# Mutational analysis of a minibinder against a YCII-related protein

The target was a YCII-related domain-containing protein from Bacillota.

Target sequence: MFLITITIKSDQVPKDQAEELLAKHRAWFKSEFDAGNFKIVGPLKDRGMAGIVIAKADSRQELDAMIAKDAYYPNLATYDVAEFKANLVADDIEGD

Starting binder sequence: NNLDFLTEEQREKVKNIIRRVIADVFEENEKHGLTYDEVLDVARDKIYYYVYKTLGDELTEDEFEALADAMFDEIEAIFDFL

Predicted complex (target, then binder):
Amino acid sequence: MFLITITIKSDQVPKDQAEELLAKHRAWFKSEFDAGNFKIVGPLKDRGMAGIVIAKADSRQELDAMIAKDAYYPNLATYDVAEFKANLVADDIEGD
Amino acid sequence: NNLDFLTEEQREKVKNIIRRVIADVFEENEKHGLTYDEVLDVARDKIYYYVYKTLGDELTEDEFEALADAMFDEIEAIFDFL
């Protein structure tokens, strides 16, 4: 399993493209969620313009291919990736 | 939210307001660094400002509130996928 922390570089996003790029970014999350690759997606509450993804991929290379489809890739966001072992997963996780 | 009271011209103005609100939020974050709740607070204030300025003479009070609420719901959904 992978934890991705995505931070949008808001100072590098052209303001006349802000809405369009957010729409594409949202569509990318939806597409990867519907494919079963992204298991949890949501914004960070303590830091604006940032979010997390809990992702399933067979390798880091497969994950990097998913990240490369994001409209902010490669330079309009940062992507901090940590691989982890999901030792305990609750049966009743629900979205907010 | 029933927004059937909007004309086609008013709907185009609404789309342009949404784009401007998002741009203004990015600009505010650039200046100050915002939390998620602050992003939503800025967005709400900007929605009220631009809707009043652009459509205030064209809408009843009830229509204004219904529109502003629907626009905020859309903006919140957009910022929920960061």

No binding was measured, and every structure and outcome described here is a computed prediction.

## Step 1. I22L, F26I and T35K

In the binder's first helix, Ile22 lay against target Ala18 and Glu19, while Phe26 contacted target Ser10, Val13, Lys15, Ala18, Leu22 and Met49. Binder loop residue Thr35 touched target Asp46. The triple variant was predicted to perform worse than the starting design, which remained the baseline. It could not be placed reliably on the target, and no single mutation could be blamed.

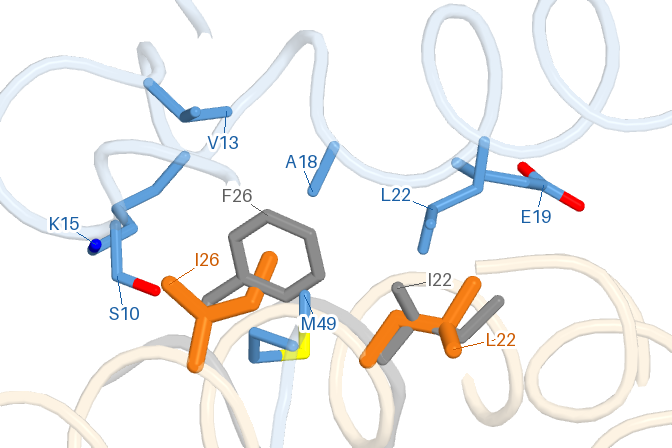
F26I and I22L are shown with target residues including Ala18, Leu22 and Met49, with old side chains gray, new ones orange and target residues blue. Here and below, any dashes link polar atoms that lie close in one sampled model; the text counts only contacts that most of the models share.

## Step 2. E27W

Glu27, in the binder's first helix, only grazed target Lys15. With E27W installed, the design was predicted to be an equivalent binder, and the baseline stood. Trp27 rested more fully against the lysine, but this contact apparently added little.

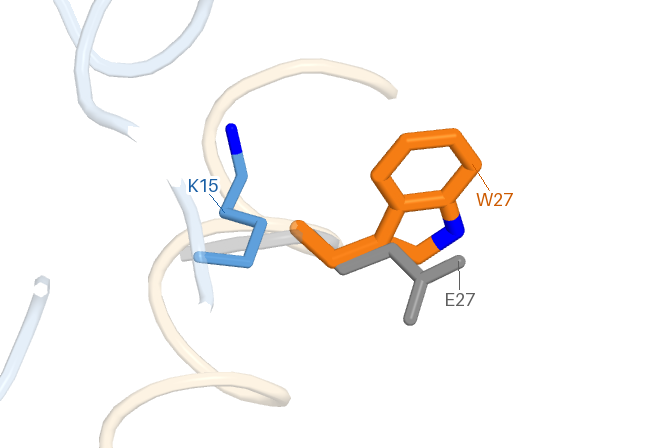
E27W is shown beside target Lys15.

## Step 3. T35Y

Binder loop residue Thr35 contacted target Asp46. Modelled binding of the T35Y variant was on par with the baseline, so threonine stayed. Tyr35 kept the contact, while binder Tyr36 lost its backbone hydrogen bond to target Lys45. The loop seemed to accommodate the ring without net benefit.

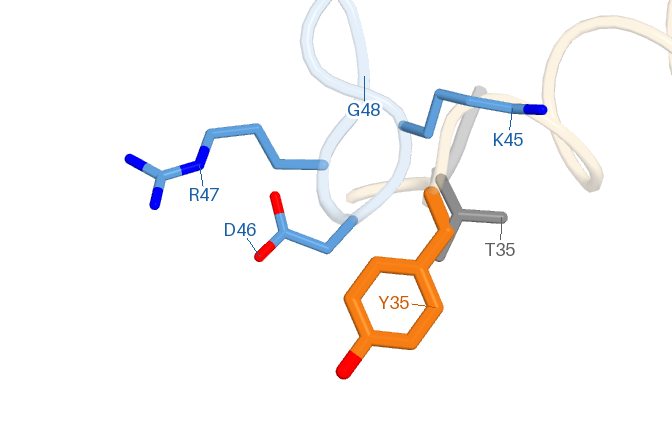
T35Y is shown with target Lys45, Asp46, Arg47 and Gly48.

## Step 4. E27K

This mutation reversed the charge of binder Glu27, at the edge of contact with target Lys15. Predicted affinity held steady, and the mutation was not retained. Lys27 lay against the target lysine despite their like charges. Together with step 2, this suggested a tolerant position.

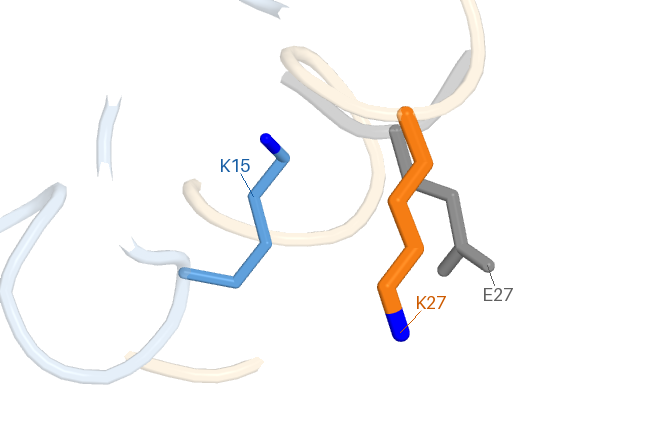
E27K is shown beside target Lys15.

## Step 5. F81L

Phe81, in the binder's C-terminal tail, lay against target Arg26 and Phe29. The F81L variant was predicted to perform better and became the baseline. Leu81 kept the contact with Arg26 but lost that with Phe29, so the contacts alone did not explain the gain. A smaller, nonaromatic hydrophobic side chain may have fitted more easily against this target helix.

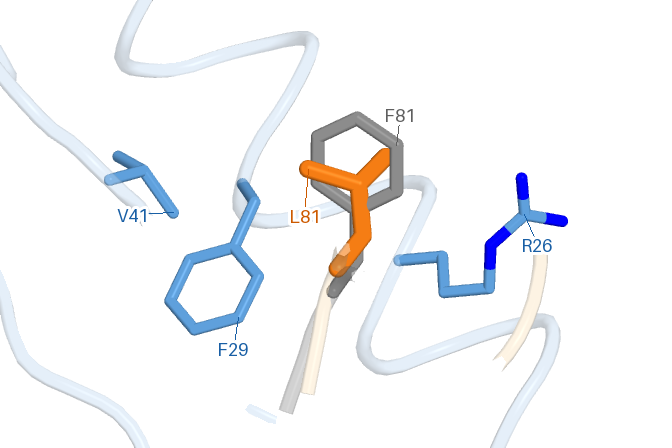
F81L is shown with target Arg26, Phe29 and Val41.

## Step 6. E30F

Glu30, in the binder's first helix, touched target Asp11 and formed a salt bridge with target Lys15. With E30F installed, the design was predicted to be an inferior binder and was dropped. Phe30 retained only the Asp11 contact. Target Lys15 paired with binder Glu27 instead and lost contact with binder Phe26. A bulky hydrophobic ring probably suited these charged surroundings poorly.

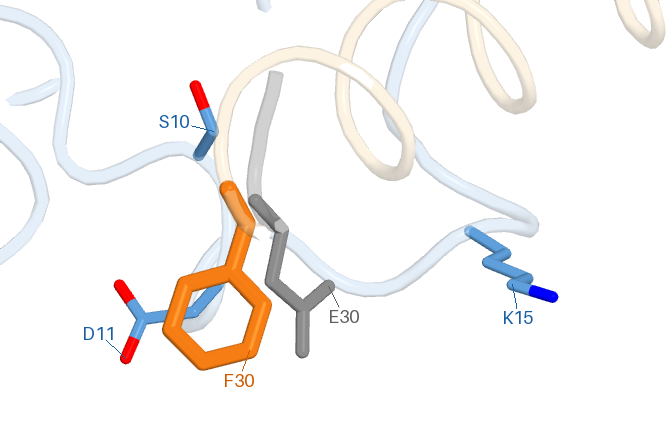
E30F is shown with target Ser10, Asp11 and Lys15.

## Step 7. L82Y

The binder's last residue, Leu82, contacted target Ile8, Leu22 and Met49 and shared a backbone hydrogen bond with target Gly51. Computed binding of the L82Y variant was weaker than that of the baseline, which was retained.

Tyr82 touched target Ile8, Pro43, Gly48, Met49 and Ala50 and hydrogen-bonded to the Met49 backbone, but lost Leu22 and Gly51. Target Lys15 also exchanged its contact with binder Phe26 for one with Glu27. The ring may have been too large to sit where leucine had.

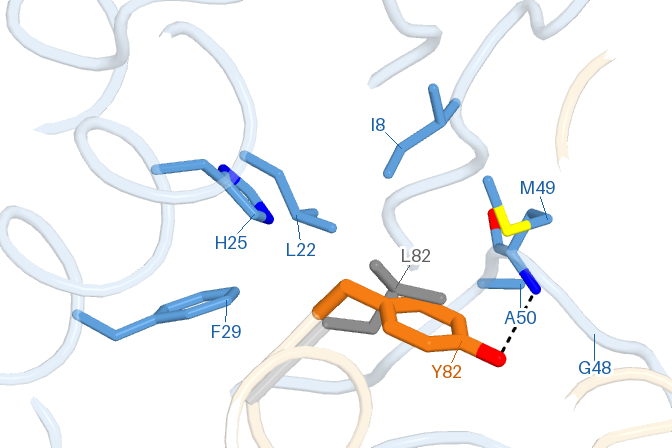
L82Y is shown with target residues including Ile8, Leu22 and Met49.

## Step 8. L81M

Binder Leu81 rested against target Arg26. The L81M variant was predicted to perform on par with the baseline, and leucine stayed. Met81 additionally reached target Phe29 and Lys30, and the backbone of binder Leu82 gained a hydrogen bond to target His25. Either nonaromatic hydrophobic residue appeared adequate, with no advantage from longer reach.

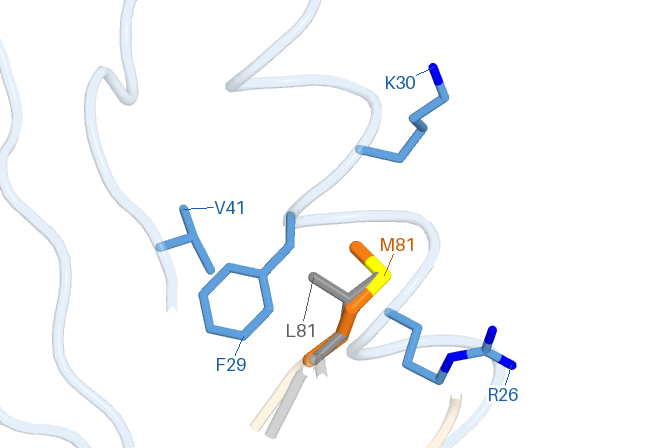
L81M is shown with target Arg26, Phe29, Lys30 and Val41.

## Step 9. N29T, D37L and F79M

Binder Asn29 hydrogen-bonded to target Ser10 and touched Met49. In the binder's second helix, Asp37 grazed target Lys45, and in its third, Phe79 contacted target Leu22 and Met49. Predicted affinity declined sharply, and the variant was discarded. No dependable bound structure emerged. Altering two partners of target Met49 at once may have been costly, although the effects were not separated.

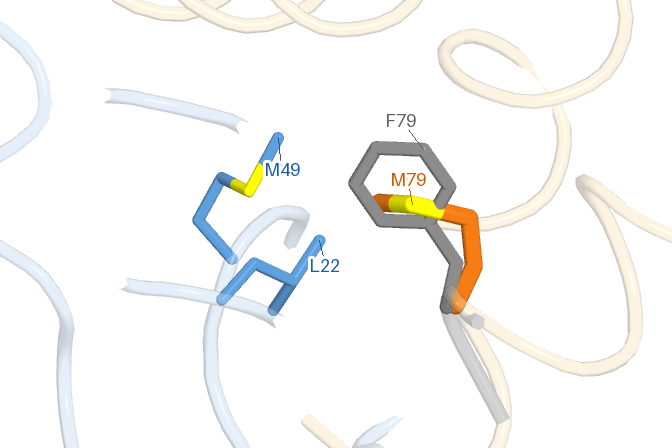
F79M is shown with target Leu22 and Met49.

## Step 10. D37Y

Binder Asp37 made only marginal contact with target Lys45. With D37Y installed, the design was expected to be an equivalent binder, leaving the baseline unchanged. Tyr37 lay against the lysine, and the backbone of binder Leu82 gained a hydrogen bond to target His25. Covering more of this flexible lysine seemed to offer little.

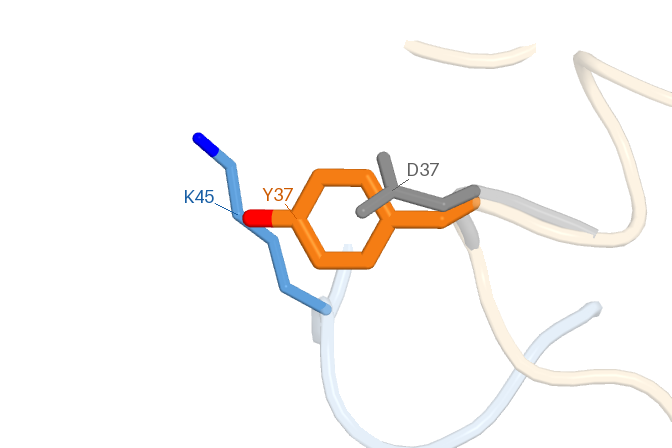
D37Y is shown beside target Lys45.

## Step 11. I22S, T35N and L82Y

Binder Ile22 contacted target Ala18 and Glu19, and binder Thr35 touched target Asp46. Binder Leu82 engaged target Ile8, Leu22, Met49 and Gly51. Predicted binding of this variant was far weaker than that of the baseline, and it was rejected. Its placement on the target was uncertain. L82Y had been unfavorable alone, and replacing hydrophobic Ile22 with a small polar serine plausibly added to the penalty.

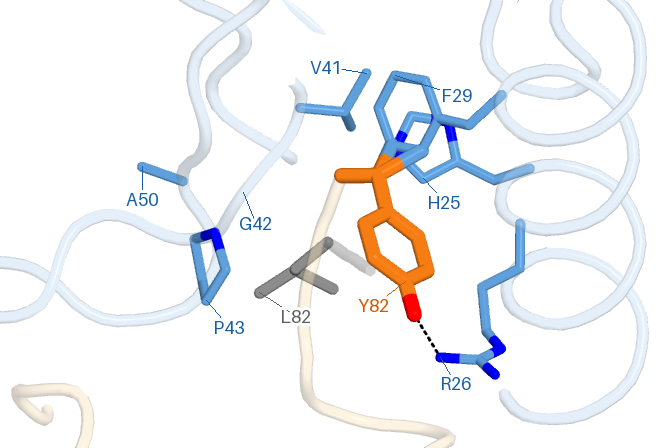
L82Y is shown with target residues including His25, Phe29 and Pro43.

## Step 12. I22Y, L34N and T35R

Binder Ile22 sat against target Ala18 and Glu19. In the binder's loop, Leu34 shared a backbone hydrogen bond with target Gly48, and Thr35 touched target Asp46. Computed affinity declined steeply, so the baseline stood. New contacts could not be assigned with confidence. Crowding at position 22 or a distorted loop could each have contributed.

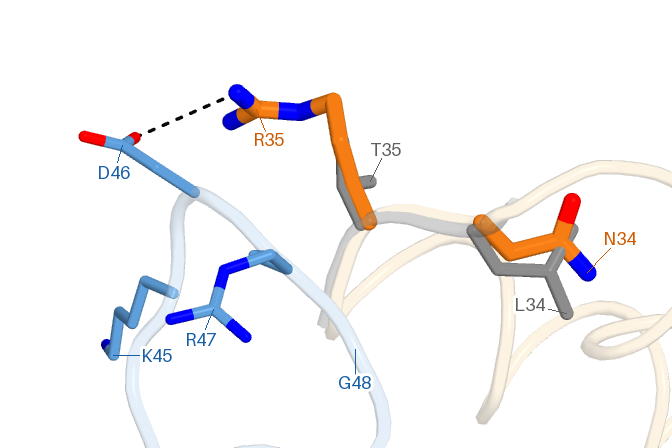
T35R and L34N are shown with target Lys45, Asp46, Arg47 and Gly48.

## Step 13. N29H, E30A and L82V

Binder Asn29 engaged target Ser10 and Met49, while binder Glu30 touched target Asp11 and paired with Lys15. Binder Leu82 contacted target Ile8, Leu22, Met49 and Gly51. The variant was predicted to perform far better, and all three mutations joined F81L in the baseline.

His29 kept the Ser10 hydrogen bond and Met49 contact, and also lay against target Gly48 and hydrogen-bonded to its backbone. Ala30 touched target Ser10 and Asp11, without a salt bridge. Val82 contacted target Pro43 and Met49, and its backbone bonded to His25 in place of Gly51. Binder Leu81 reached target Phe29, while binder Phe26 lost target Lys15. Histidine's bridging of two target segments and valine's compact fit were plausible contributors, but none of the mutations was tested alone.

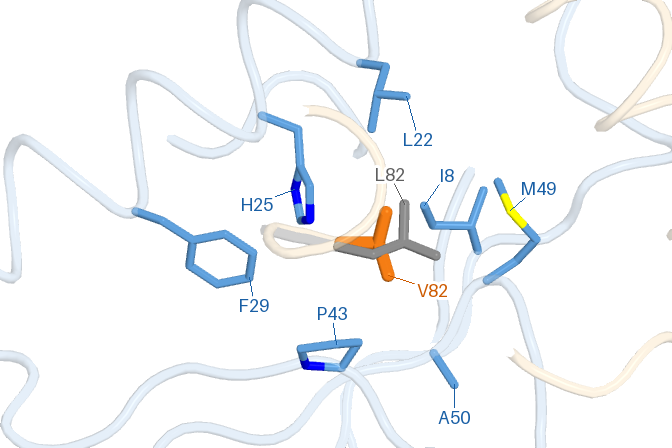
L82V is shown with target residues including His25, Pro43 and Met49.

## Step 14. L3T, I17V and R19I

Binder Leu3 and Ile17 had no persistent target contacts, whereas Arg19, in the first helix, touched target Glu19. With these mutations installed, the design was predicted to be an equivalent binder and was not adopted. Ile19 kept the Glu19 contact, although binder His29 lost its hydrogen bond to target Ser10. A positive charge at binder position 19 appeared dispensable.

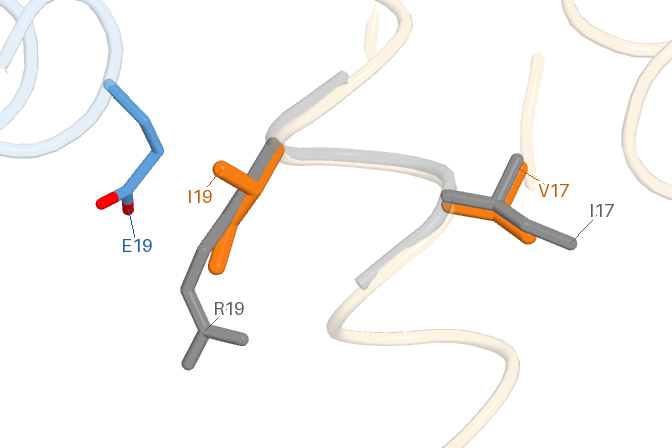
R19I and I17V are shown with target Glu19.

## Step 15. V21A, E76K and F79L

Binder Phe79 lay against target Leu22 and Met49, while binder Val21 and Glu76 made no lasting contact. Modelled binding was far weaker than that of the baseline, and the variant was dropped.

Leu79 only brushed target Leu22, and the other two positions remained out of contact. Hydrogen bonds from binder His29 to target Ser10 and from the binder Ile78 backbone to target Arg26 disappeared, as did binder Leu81's contact with target Phe29. Loss of the aromatic ring was a likely cause, though the other mutations might have disturbed the binder's fold.

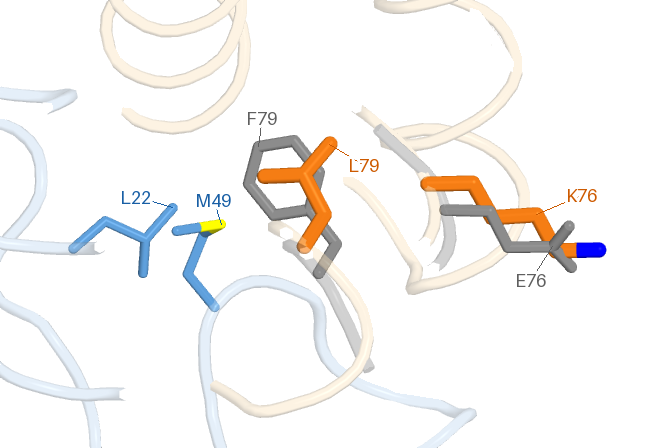
F79L and E76K are shown with target Leu22 and Met49.

## Step 16. I18K, I22V and T54Y

Of binder Ile18, Ile22 and Thr54, only Ile22 consistently touched the target, at Ala18 and Glu19. Predicted affinity declined greatly, and the baseline was kept.

Val22 preserved both contacts, and Tyr54 made none. Salt bridges formed between binder Lys18 and target Glu19 and between binder Asp37 and target Lys45. However, binder His29 and Ile78 lost their hydrogen bonds to target Ser10 and Arg26, respectively, suggesting that the helices sat less favorably.

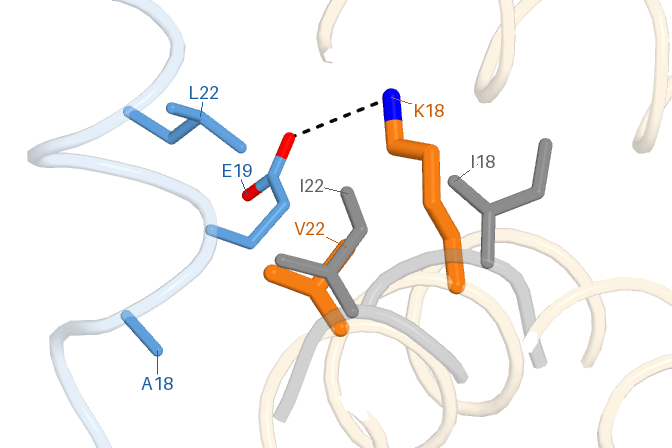
I22V and I18K are shown with target Ala18, Glu19 and Leu22.

## Step 17. I18K

This step changed only Ile18, a residue of the binder's first helix with no stable target contact. The variant was predicted to perform worse than the baseline and was rejected. Both salt bridges from step 16 formed again, so the contacts did not explain the decline. Isoleucine may have supported the binder's own core. The larger loss in step 16 implied an added cost from I22V, T54Y or both.

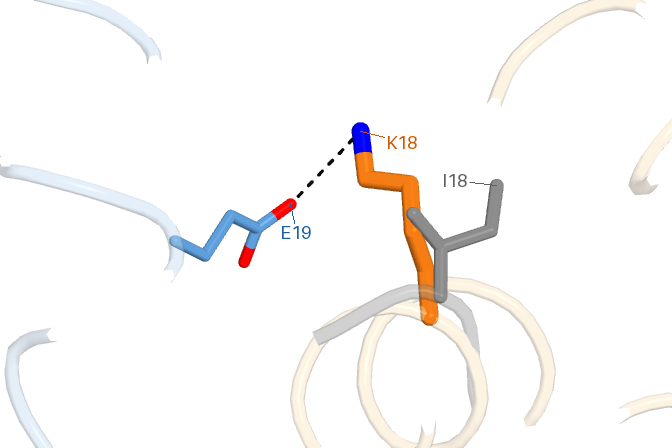
I18K is shown beside target Glu19.

## Step 18. H29L, D37P and A77L

Binder His29 hydrogen-bonded to target Ser10 and Gly48, binder Asp37 grazed target Lys45, and the backbone of binder Ala77 bonded to target Arg26. With these mutations installed, the design was predicted to be a much inferior binder and was discarded.

Leu29 touched target Gly48 and Met49 but could form neither hydrogen bond, while Pro37 and Leu77 kept their predecessors' contacts. Binder Val82 gained target Ile8, but binder Phe26, Ala30 and Leu81 lost target Leu22, Ser10 and Phe29, respectively. The missing hydrogen bonds probably mattered, and proline may also have strained the second helix.

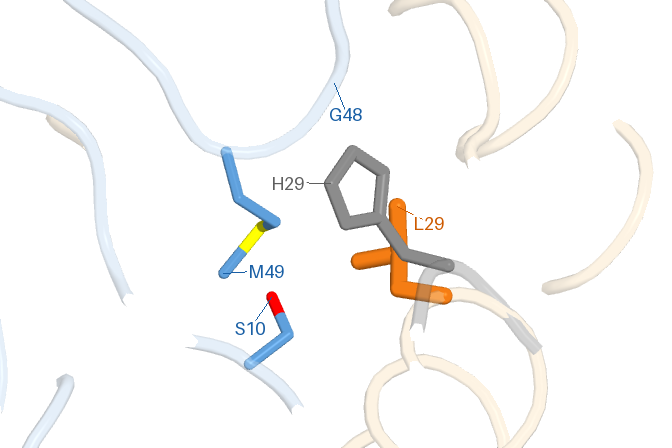
H29L is shown with target Ser10, Gly48 and Met49.

## Step 19. F26G, A77Y and V82H

Binder Phe26 contacted target Ser10, Val13, Ala18, Leu22 and Met49. The backbones of binder Ala77 and Val82 bonded to target Arg26 and His25, respectively, and Val82 touched target Pro43 and Met49. Computed binding was far weaker than that of the baseline, which stood.

Gly26 merely skimmed target Ser10. Tyr77 lay against and hydrogen-bonded to target Arg26, and His82 touched target Ile8, Leu22 and Met49. Binder Asp37 gained a salt bridge to target Lys45, but binder His29 and Ile78 lost their bonds to target Ser10 and Arg26. Replacing a broadly engaged ring with helix-destabilizing glycine was the likeliest cause, although it was not isolated.

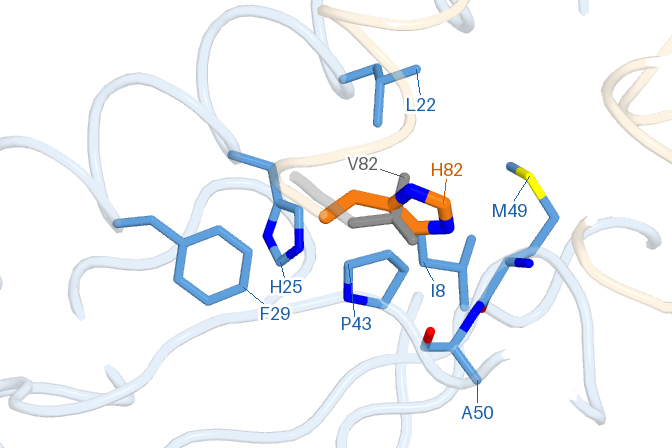
V82H is shown with target residues including Ile8, Leu22, His25 and Met49.

## Final design and target preferences

The best design, from step 13, carried N29H, E30A, F81L and L82V. It had a confidently modelled interface and was predicted to bind far better than the starting design.

Final binder sequence: NNLDFLTEEQREKVKNIIRRVIADVFEEHAKHGLTYDEVLDVARDKIYYYVYKTLGDELTEDEFEALADAMFDEIEAIFDLV

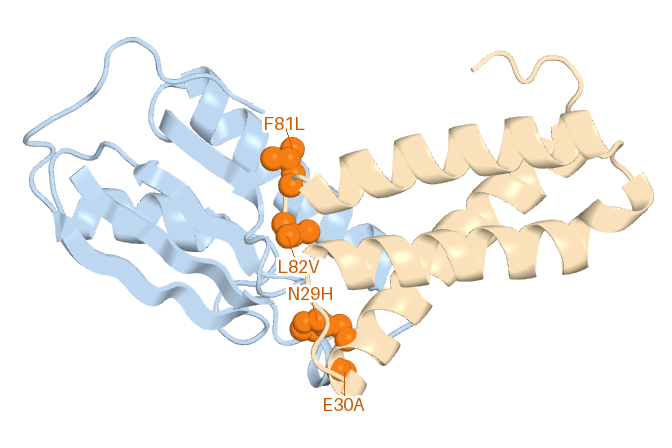
The final complex is shown with the target pale blue, the binder pale orange and the mutated side chains as orange spheres.

The predictions favored hydrophobic coverage of target Leu22 and Met49 by binder Phe26 and Phe79, flanked by Ile22 and Ile78. Every variant altering binder position 22, 26 or 79 fared worse, although each carried other mutations too. At binder position 29, the favored design had a histidine able to hydrogen-bond to both target Ser10 and Gly48, followed by a small alanine at 30. In the binder's tail, the predictions preferred nonaromatic hydrophobic residues: leucine or methionine at 81 and, within the step 13 combination, valine at 82. Binder backbone hydrogen bonds completed the interface, from Leu34 and Tyr36 to the target's Lys45–Gly48 loop and from Ala77, Ile78 and Val82 to the helix bearing target His25 and Arg26.

The predictions argued against phenylalanine at binder position 30, tyrosine at 82 and lysine at 18. Binder positions 19, 27, 35 and 37 accepted some substitutions without benefit, and added contacts or salt bridges with the target's charged side chains did not by themselves improve predicted binding.